User: The target is a tetratricopeptide repeat protein from Providencia, possibly a single domain of it: MAQFYLAEMYFEGKGVSKNYSRAIEWYIKSANQGYADAQLELGYLYYYGDVIKQDKDKASELFKKACLNGIEDYDELCSEWR

The starting binder is an antibody Fv: VH: QVQLQESGPGLVKPSETLSLTCTVSGGSISSNFSSWGWIRQPPGKGLEWIGSIYPRGRTYYNPSLKSRVTISVDTSKNQFSLKMNSMTAADTAVYYCARGGFYFNLSTGSLSDRIFKYWGQGTLVTVSS VL: QSALTQPPSVSGAPGQRVAISCTGSSANIGAGMDVHWYQQLPRTAPKLLIYGNSKRRSGVPDRFSGSQSGTSASLVITGLQPEDEADYFCQSYDSSDAAIVFGTGTKVTVL

The two are predicted to dock like this:
């Protein structure tokens, strides 16, 4: 949880200078700990490829992990993984 | 359940700026990759997407309207807003706010972050002198 | 500016089958972009019916079905009921315009 909020701070530049590379490092650490919101955010970043090189296979894997770890909002995202 | 309600003036003079607000209840405007959109419908006609705002403030606009549209979010009030400059009679329409849902289609490999699952009731905006 | 083309109207008697076409281009449906369908009852907001080409929203009867092929999509209503009388809109994403696009709309009339 703390790692996720730190990633969000760097991504948005809240209380620190905006830094996408550091944000992504913290998203990865948080996602590796099984934090579903981080897995979902990192999946989104890999899918669109705006701030990290696009990798739709990684995005798909992360979306699956996020759904298995209990994303409860927006049933449509997880409907294929249930 | 997530509910959306549009508010703003029903009448706008030509050349003036429309300002609409959508109030979200039953859910957080900042939650889980939700996108928030504005769609309009001229009386008796079809639907036109105006634009959407994503978590962290990224915005996407209909290219035909982009030069005069701004969408913003106020997380403290759980609201998002539409400003549209230089209104004309052609802009008379029912304006809807909506929540965009996310769906990953395993068959196509596509993420659809453009599914409008929840809609406000709509508000008629008339542009007249 | 791009719109998906739908017939302006279709009609059928109760119990009949109607089909609504949604014709796009190589920049949207033909590029593999999903198609979603909305039902709009008179004087109400649109309501999501079908998403991801063929998935029914929870609570939507199985007499509604969607499909996609090539640059086109189709919504089929079997066992037509009086309450199905509404406007129906398809929606996709146009990659060349970077824009959400709606279909022109189809009024379904139940005779």
């Amino acid at each position: 949880m703390a790692q996720f909020y730190l990633a969000e701070m760097y991504f948005e530049g809240k209380g620190v200078s905006k830094n996408y590379s550091r944000a992504i490092e913290w998203y990865i650490k948080s996602a590796n700990q099984g934090y579903a919101d981080a897995q979902l955010e990192l999946g989104y970043l890999y899918y669109y490829g705006d701030v990290i090189k696009q990798d739709k296979d990684k995005a798909s894997e992360l979306f699956k992990k996020a759904c298995l770890n209990g994303i409860e909002d927006y049933d449509e995202l997880c409907s294929e993984w249930r | 359940q997530v509910q959306l309600q549009e508010s703003g003036p029903g009448l706008v003079k030509p050349s003036e700026t429309l300002s609409l607000t959508c109030t979200v209840s039953g859910g957080s405007i900042s939650s889980n990759f939700s996108s928030w959109g504005w769609i309009r419908q001229p009386p008796g006609k079809g639907l036109e997407w105006i634009g959407s705002i994503y978590p962290r403030g990224r915005t996407y606009y209909n290219p035909s309207l982009k030069s005069r549209v701004t969408i913003s979010v106020d997380t403290s009030k759980n609201q998002f807003s539409l400003k549209m400059n230089s209104m004309t009679a052609a802009d008379t329409a029912v304006y809807y706010c909506a929540r965009g849902g996310f769906y990953f289609n395993l068959s196509t490999g596509s993420l659809s972050d453009r599914i409008f699952k929840y809609w406000g009731q709509g508000t008629l905006v008339t542009v007249s002198s | 500016q791009s719109a998906l083309t739908q017939p302006p109207s279709v009609s059928g008697a109760p119990g009949q089958r109607v089909a609504i076409s949604c014709t796009g281009s190589s920049a949207n449906i033909g590029a593999g972009m999903d198609v979603h369908w909305y039902q709009q009852l008179p004087r109400t907001a649109p309501k999501l019916l079908i998403y991801g080409n063929s998935k029914r929203r929870s609570g939507v009867p199985d007499r509604f079905s969607g499909s996609q092929s090539g640059t086109s999509a189709s919504l089929v209503i079997t066992g037509l009921q009086p309450e199905d009388e509404a406007d129906y809109f398809c929606q996709s994403y146009d990659s060349s315009d970077a824009a959400i696009v709606f279909g022109t709309g189809t009024k379904v009339t139940v005779l």

Where do they meet?

Reply: On a largely helical surface, where target Y44, Y47, Y48 and F63 lie among acidic residues such as E41, E76 and E80. Binder residues are marked HC (heavy chain) or LC (light chain), and unmarked ones are the target's. Numbering is sequential along each chain. All structures and outcomes here are computed, with no experimental confirmation. Each round is compared with the baseline, the best design so far.

User: What does HC Y103W do in CDR-H3?

Reply: The tyrosine lies against E76 and E80, hydrogen bonding to the latter. The swap is predicted to be neutral, so the baseline stays. Tryptophan rests on L77 instead, and the shifted pose loses the LC K55 salt bridge to E80 while HC L106 reaches K64. Gains and losses may cancel.

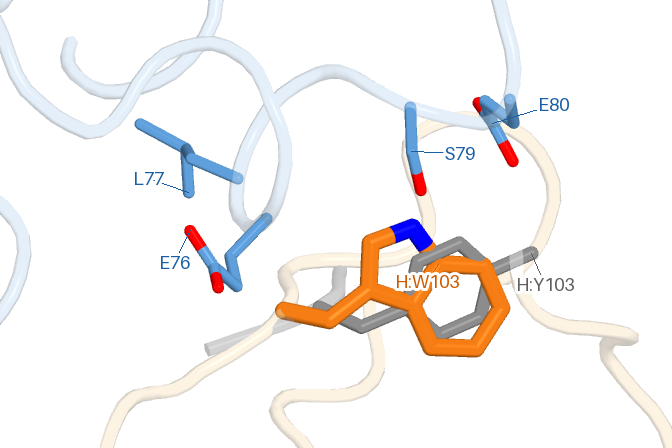
HC Y103W near E76, L77 and E80, with the old side chain gray, the new one orange and target residues blue. The close-ups each come from a single predicted structure, whose polar contacts are dashed; the text follows the consensus of the predictions, so the two can differ.

User: And HC R114H, in the same loop?

Reply: The arginine only grazes Y48. Predicted affinity is higher with histidine, which joins the baseline. It has no lasting target contact, though HC F33 gains one with I71. The local contacts don't explain the gain, which may be indirect.

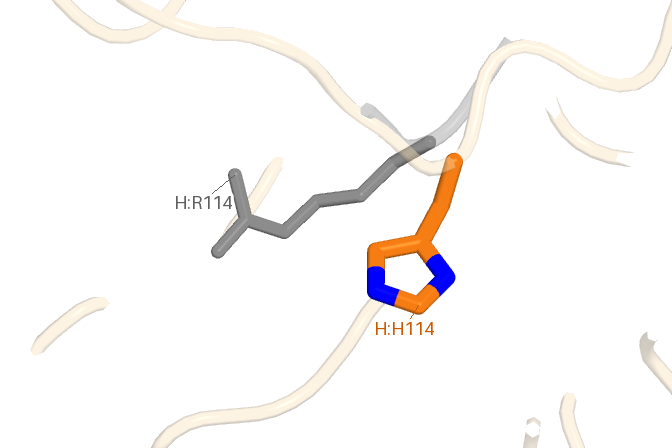
HC R114H, with the old binder laid onto the new pose and no target residue near enough to draw.

User: What about HC S34N in CDR-H1?

Reply: The serine hydrogen bonds to Y74 through its backbone. Asparagine is predicted to be tolerated, without displacing the baseline. It merely brushes D73, while HC K117 gains packing on E76 and LC Y51 leaves L77. The serine side chain seems to matter little.

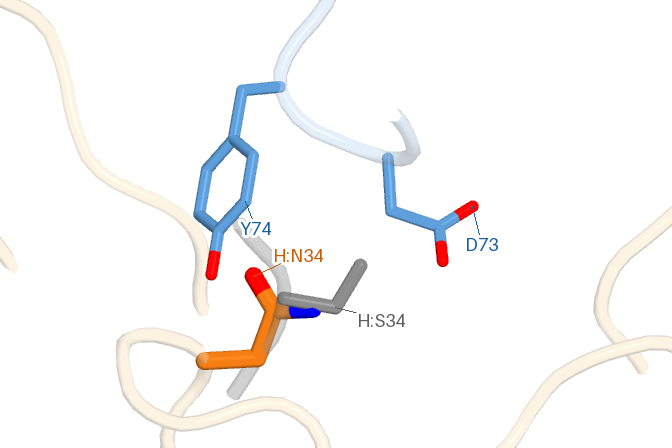
HC S34N beside D73 and Y74.

User: Suppose HC S110F comes together with LC Y51D?

Reply: HC S110 hardly reaches Y47, while LC Y51, a framework residue, rests on L77 and hydrogen bonds to the E76 backbone. The pair scores below the baseline and is dropped. No reliable pose emerges. Aspartate would replace a ring with negative charge near E76, and phenylalanine might crowd the loop, but either swap could be responsible.

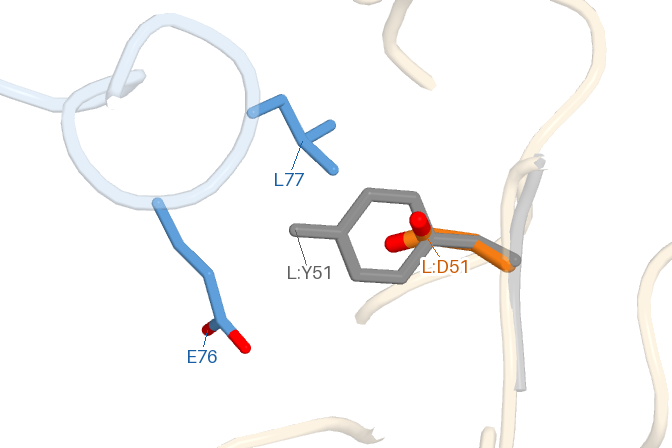
LC Y51D near E76 and L77, with the variant laid onto the earlier pose.

User: How about HC F33L with LC K55R?

Reply: HC F33 sits against L40, A66, I71 and Y74, with a backbone hydrogen bond to Y74. LC K55, in CDR-L2, lies along E80 and forms a salt bridge with it. Together the swaps are predicted to weaken binding, and neither is kept. The pose is uncertain, so although both conserve the general chemistry, this round cannot show which is costly.

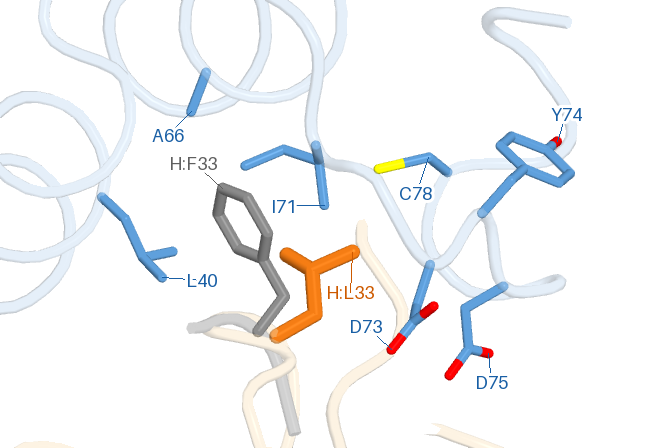
HC F33L near L40, A66, I71 and Y74.

User: What happens with HC G101D and HC L111R?

Reply: In CDR-H3, HC G101 just skims L77. HC L111 nestles among Y44, Y47, Y48 and F63, and its backbone hydrogen bonds to Y47. This pair is predicted to be severely damaging and is discarded. There is no dependable pose. Arginine would put charge into an aromatic cluster, and aspartate would add acid near an acidic surface, but their effects can't be separated.

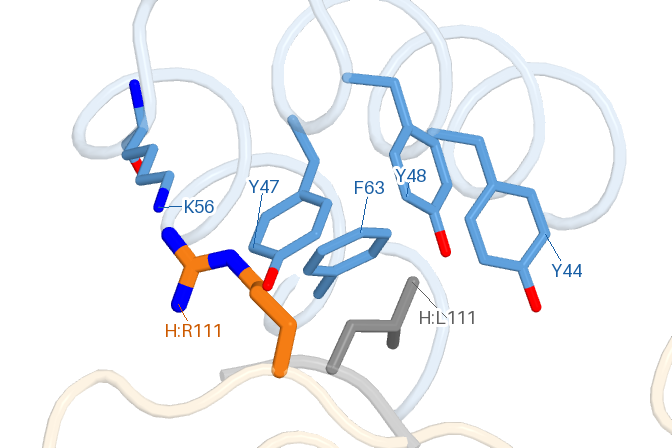
HC L111R among Y44, Y47, Y48 and F63, with the variant laid onto the earlier pose.

User: And HC F33L by itself?

Reply: This replaces the ring that contacts L40, A66, I71 and Y74. It is predicted to be deleterious, so phenylalanine stays. Again the pose is unresolved. Leucine may be too small to fill this hydrophobic patch, and it could account for the earlier loss alongside LC K55R.

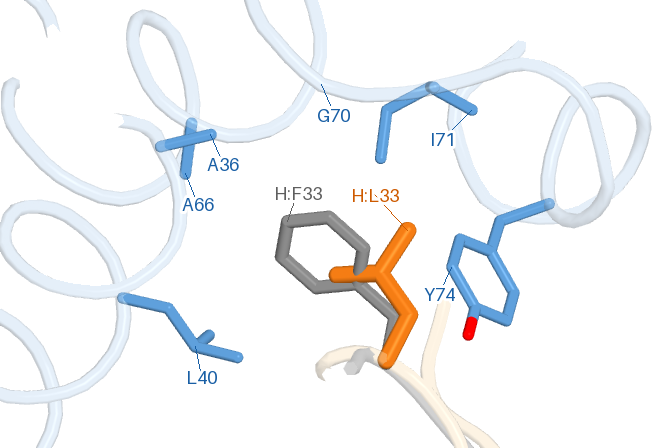
HC F33L near L40, A66, I71 and Y74, with the variant laid onto the earlier pose.

User: What does HC R58Y do in CDR-H2?

Reply: The arginine leans on F11 and forms salt bridges with E12 and E41. Predicted affinity is lower with tyrosine, which is not kept. No trustworthy pose results, but losing a positive charge between glutamates is a plausible cause.

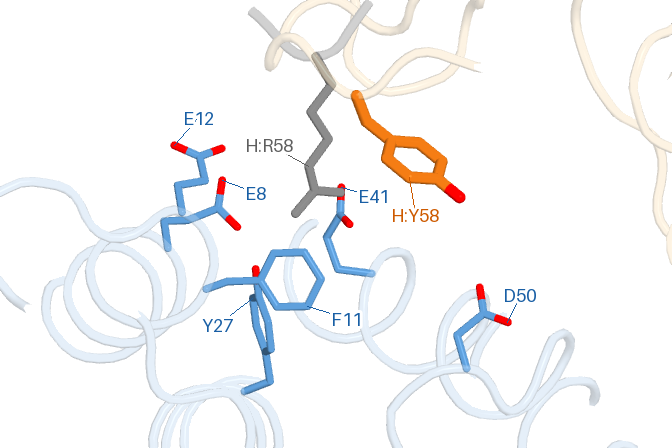
HC R58Y near F11, E12 and E41.

User: How does HC N32T fare?

Reply: This CDR-H1 asparagine makes only glancing contact with D37 and L40. Threonine scores level with the baseline, which stands. It hydrogen bonds to D37, perhaps gaining little because that bond replaces one to water.

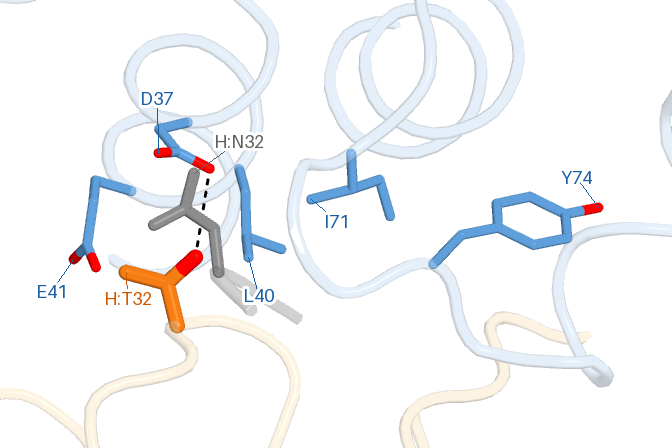
HC N32T near D37 and L40.

User: And HC S110G?

Reply: The serine is at the fringe of Y47. The swap is predicted to be neutral and is not adopted. Glycine is equally peripheral, but the pose moves. HC S31 and HC N32 gain hydrogen bonds to E41, while HC R56 loses its salt bridge there, HC F33 leaves I71 and HC F102 leaves L40. These changes appear to balance.

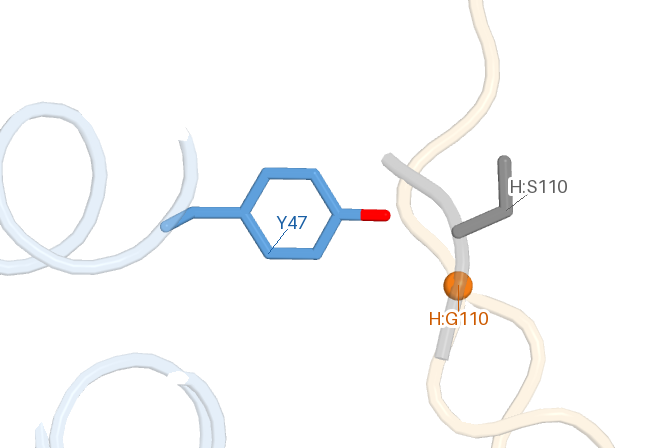
HC S110G beside Y47.

User: What about LC K55F?

Reply: The lysine packs against E80 and pairs with its charge. Phenylalanine scores below the baseline, so lysine remains. The ring finds no stable partner, and the shifted pose loses packing at I71 and Y44, while HC F102 replaces LC Y51 on L77. The missing salt bridge probably contributes.

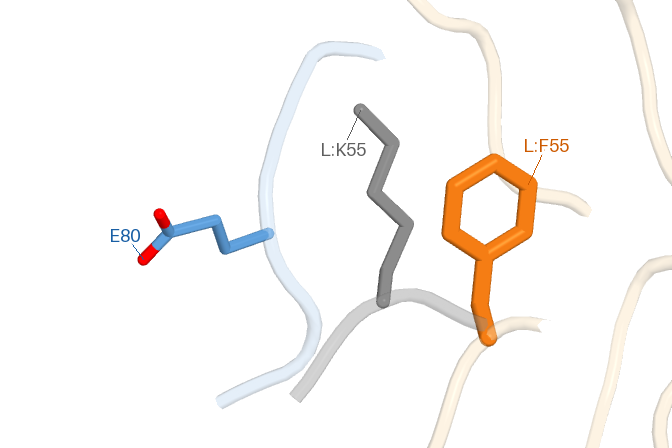
LC K55F beside E80.

User: What does HC G109K do in CDR-H3?

Reply: The glycine scarcely meets Y47 and K56. Lysine is predicted to strengthen binding greatly and enters the baseline. It lies along K56 and forms a salt bridge with D57. The pose also shifts: HC K117 engages D73, and HC F102 gains a backbone hydrogen bond with L77, though packing on L40, F63 and I71 is lost. Reaching additional acidic partners likely drives the gain.

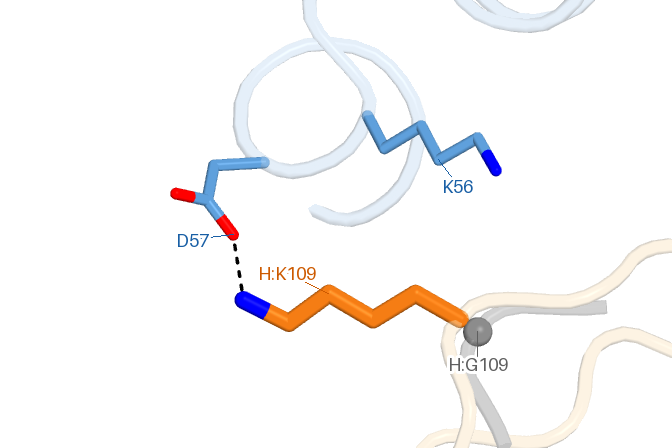
HC G109K beside K56 and D57.

User: And HC I115V?

Reply: This CDR-H3 isoleucine has no persistent target contact. Valine is predicted to be damaging and is left out. It brushes E76, and HC Y103 gains packing on E80, but HC K117 loses its bonds to D73 and HC R56 its packing on E12. Isoleucine may help by supporting the loop's shape.

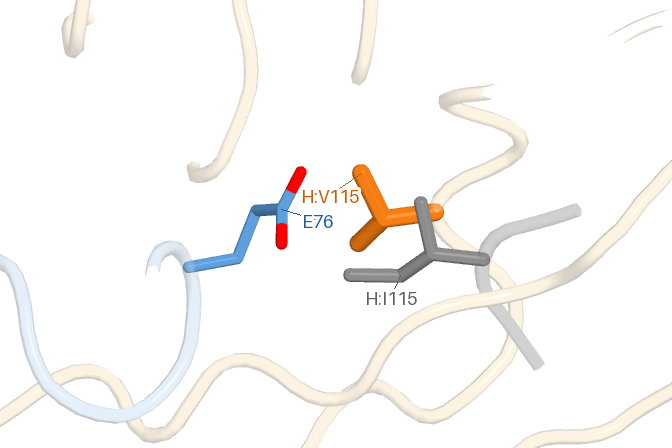
HC I115V near E76.

User: What if HC Y103F is paired with HC F104V?

Reply: HC Y103 hydrogen bonds to E80, and HC F104 rests against Y47, S60 and F63. Predicted affinity is far lower, and both swaps are rejected. No pose can be assigned with confidence. One removes a hydroxyl and the other a ring. Since HC Y103W was tolerated without that hydrogen bond, the valine is the likelier cause, though no variant isolates it.

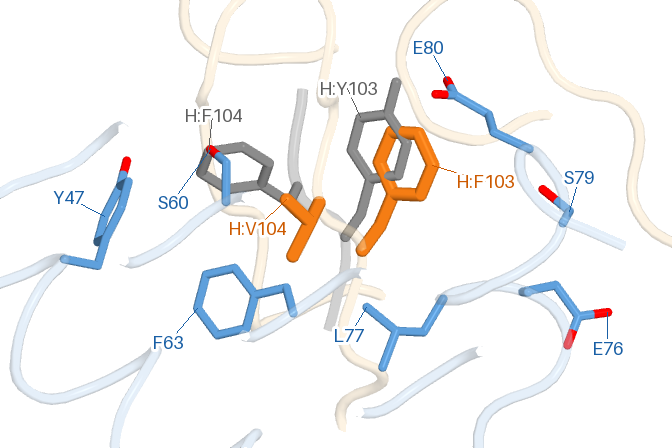
HC Y103F and HC F104V near Y47, S60, F63 and E80.

User: How about HC K117Y?

Reply: The lysine forms salt bridges with D73 and E76, packs on E76 and hydrogen bonds to the D73 backbone. Tyrosine is predicted to weaken binding, so the baseline holds. It lies on E76 and L77 in a shifted pose that gains contacts with D37, L40 and A66 but loses hydrogen bonds to L77 and Y48. The added packing apparently cannot replace the charge pairing.

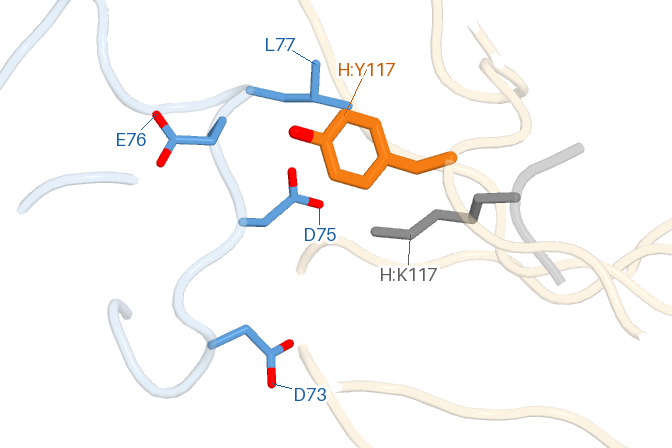
HC K117Y near D73, E76 and L77.

User: And HC G101K with HC F102P?

Reply: HC G101 now has no consistent target contact, while HC F102 packs on L77 and shares a backbone hydrogen bond with it. The pair is predicted to be beneficial and becomes the baseline. Lysine lies against D73, forming a salt bridge and a hydrogen bond to its backbone, while HC R99 and HC K117 each give up a bond to that residue. Proline keeps the L77 contacts and adds Y74. Charge pairing and a stiffer loop may both help, but neither swap is tested alone.

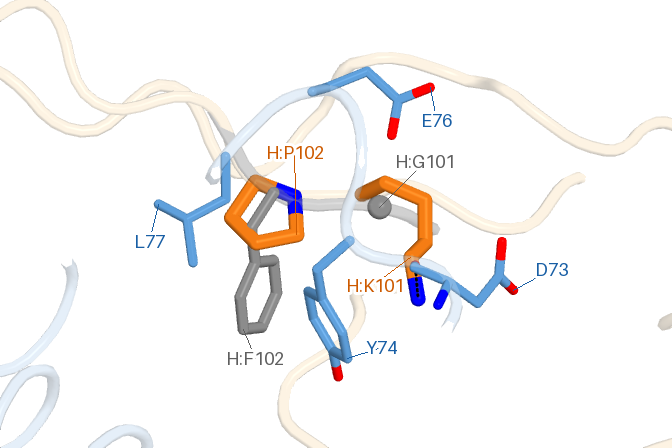
HC G101K and HC F102P near D73, Y74 and L77.

User: Which design comes out best?

Reply: The one carrying HC R114H, HC G109K, HC G101K and HC F102P. It scores far above the start, with a confidently predicted interface.

Its sequence is: VH: QVQLQESGPGLVKPSETLSLTCTVSGGSISSNFSSWGWIRQPPGKGLEWIGSIYPRGRTYYNPSLKSRVTISVDTSKNQFSLKMNSMTAADTAVYYCARGKPYFNLSTKSLSDHIFKYWGQGTLVTVSS VL: QSALTQPPSVSGAPGQRVAISCTGSSANIGAGMDVHWYQQLPRTAPKLLIYGNSKRRSGVPDRFSGSQSGTSASLVITGLQPEDEADYFCQSYDSSDAAIVFGTGTKVTVL

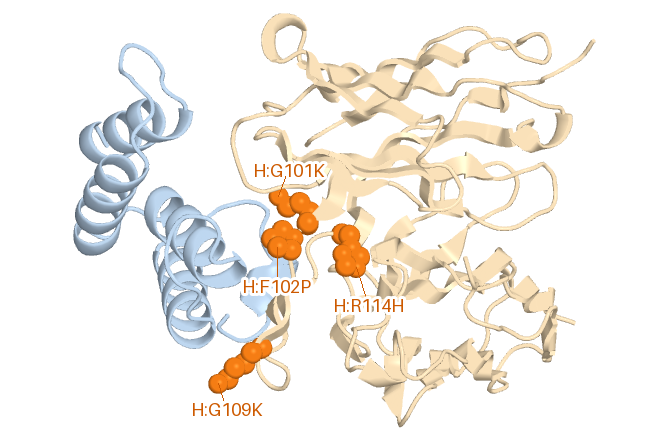
The final complex, with the target pale blue, the binder pale orange and side chains that differ from the start as orange spheres.

User: So what does this target want from a binder?

Reply: The predictions favor a hydrophobic center ringed by positive charge. HC L111 and HC F104 cover the aromatic cluster around Y47 and F63, though the evidence for each comes from paired swaps. HC F33, finally against E41 and Y44, does better as phenylalanine than leucine.

Around them, basic side chains meet acids: HC K109 with D57, HC K101 with D73, HC K117 with D73 and E76, and LC K55 with E80. HC R56 pairs with E8, E12 and E41, and HC R58 ends up at D50. In CDR-H3, the predictions also favor histidine at HC 114, isoleucine at HC 115 and, alongside HC K101, proline at HC 102. HC 32, 34, 103 and 110 each tolerate a substitution.

They argue against trading salt-bridging residues for aromatics or shrinking the hydrophobic side chains. More tentatively, they disfavor charge in the aromatic cluster and new acids facing this already acidic surface.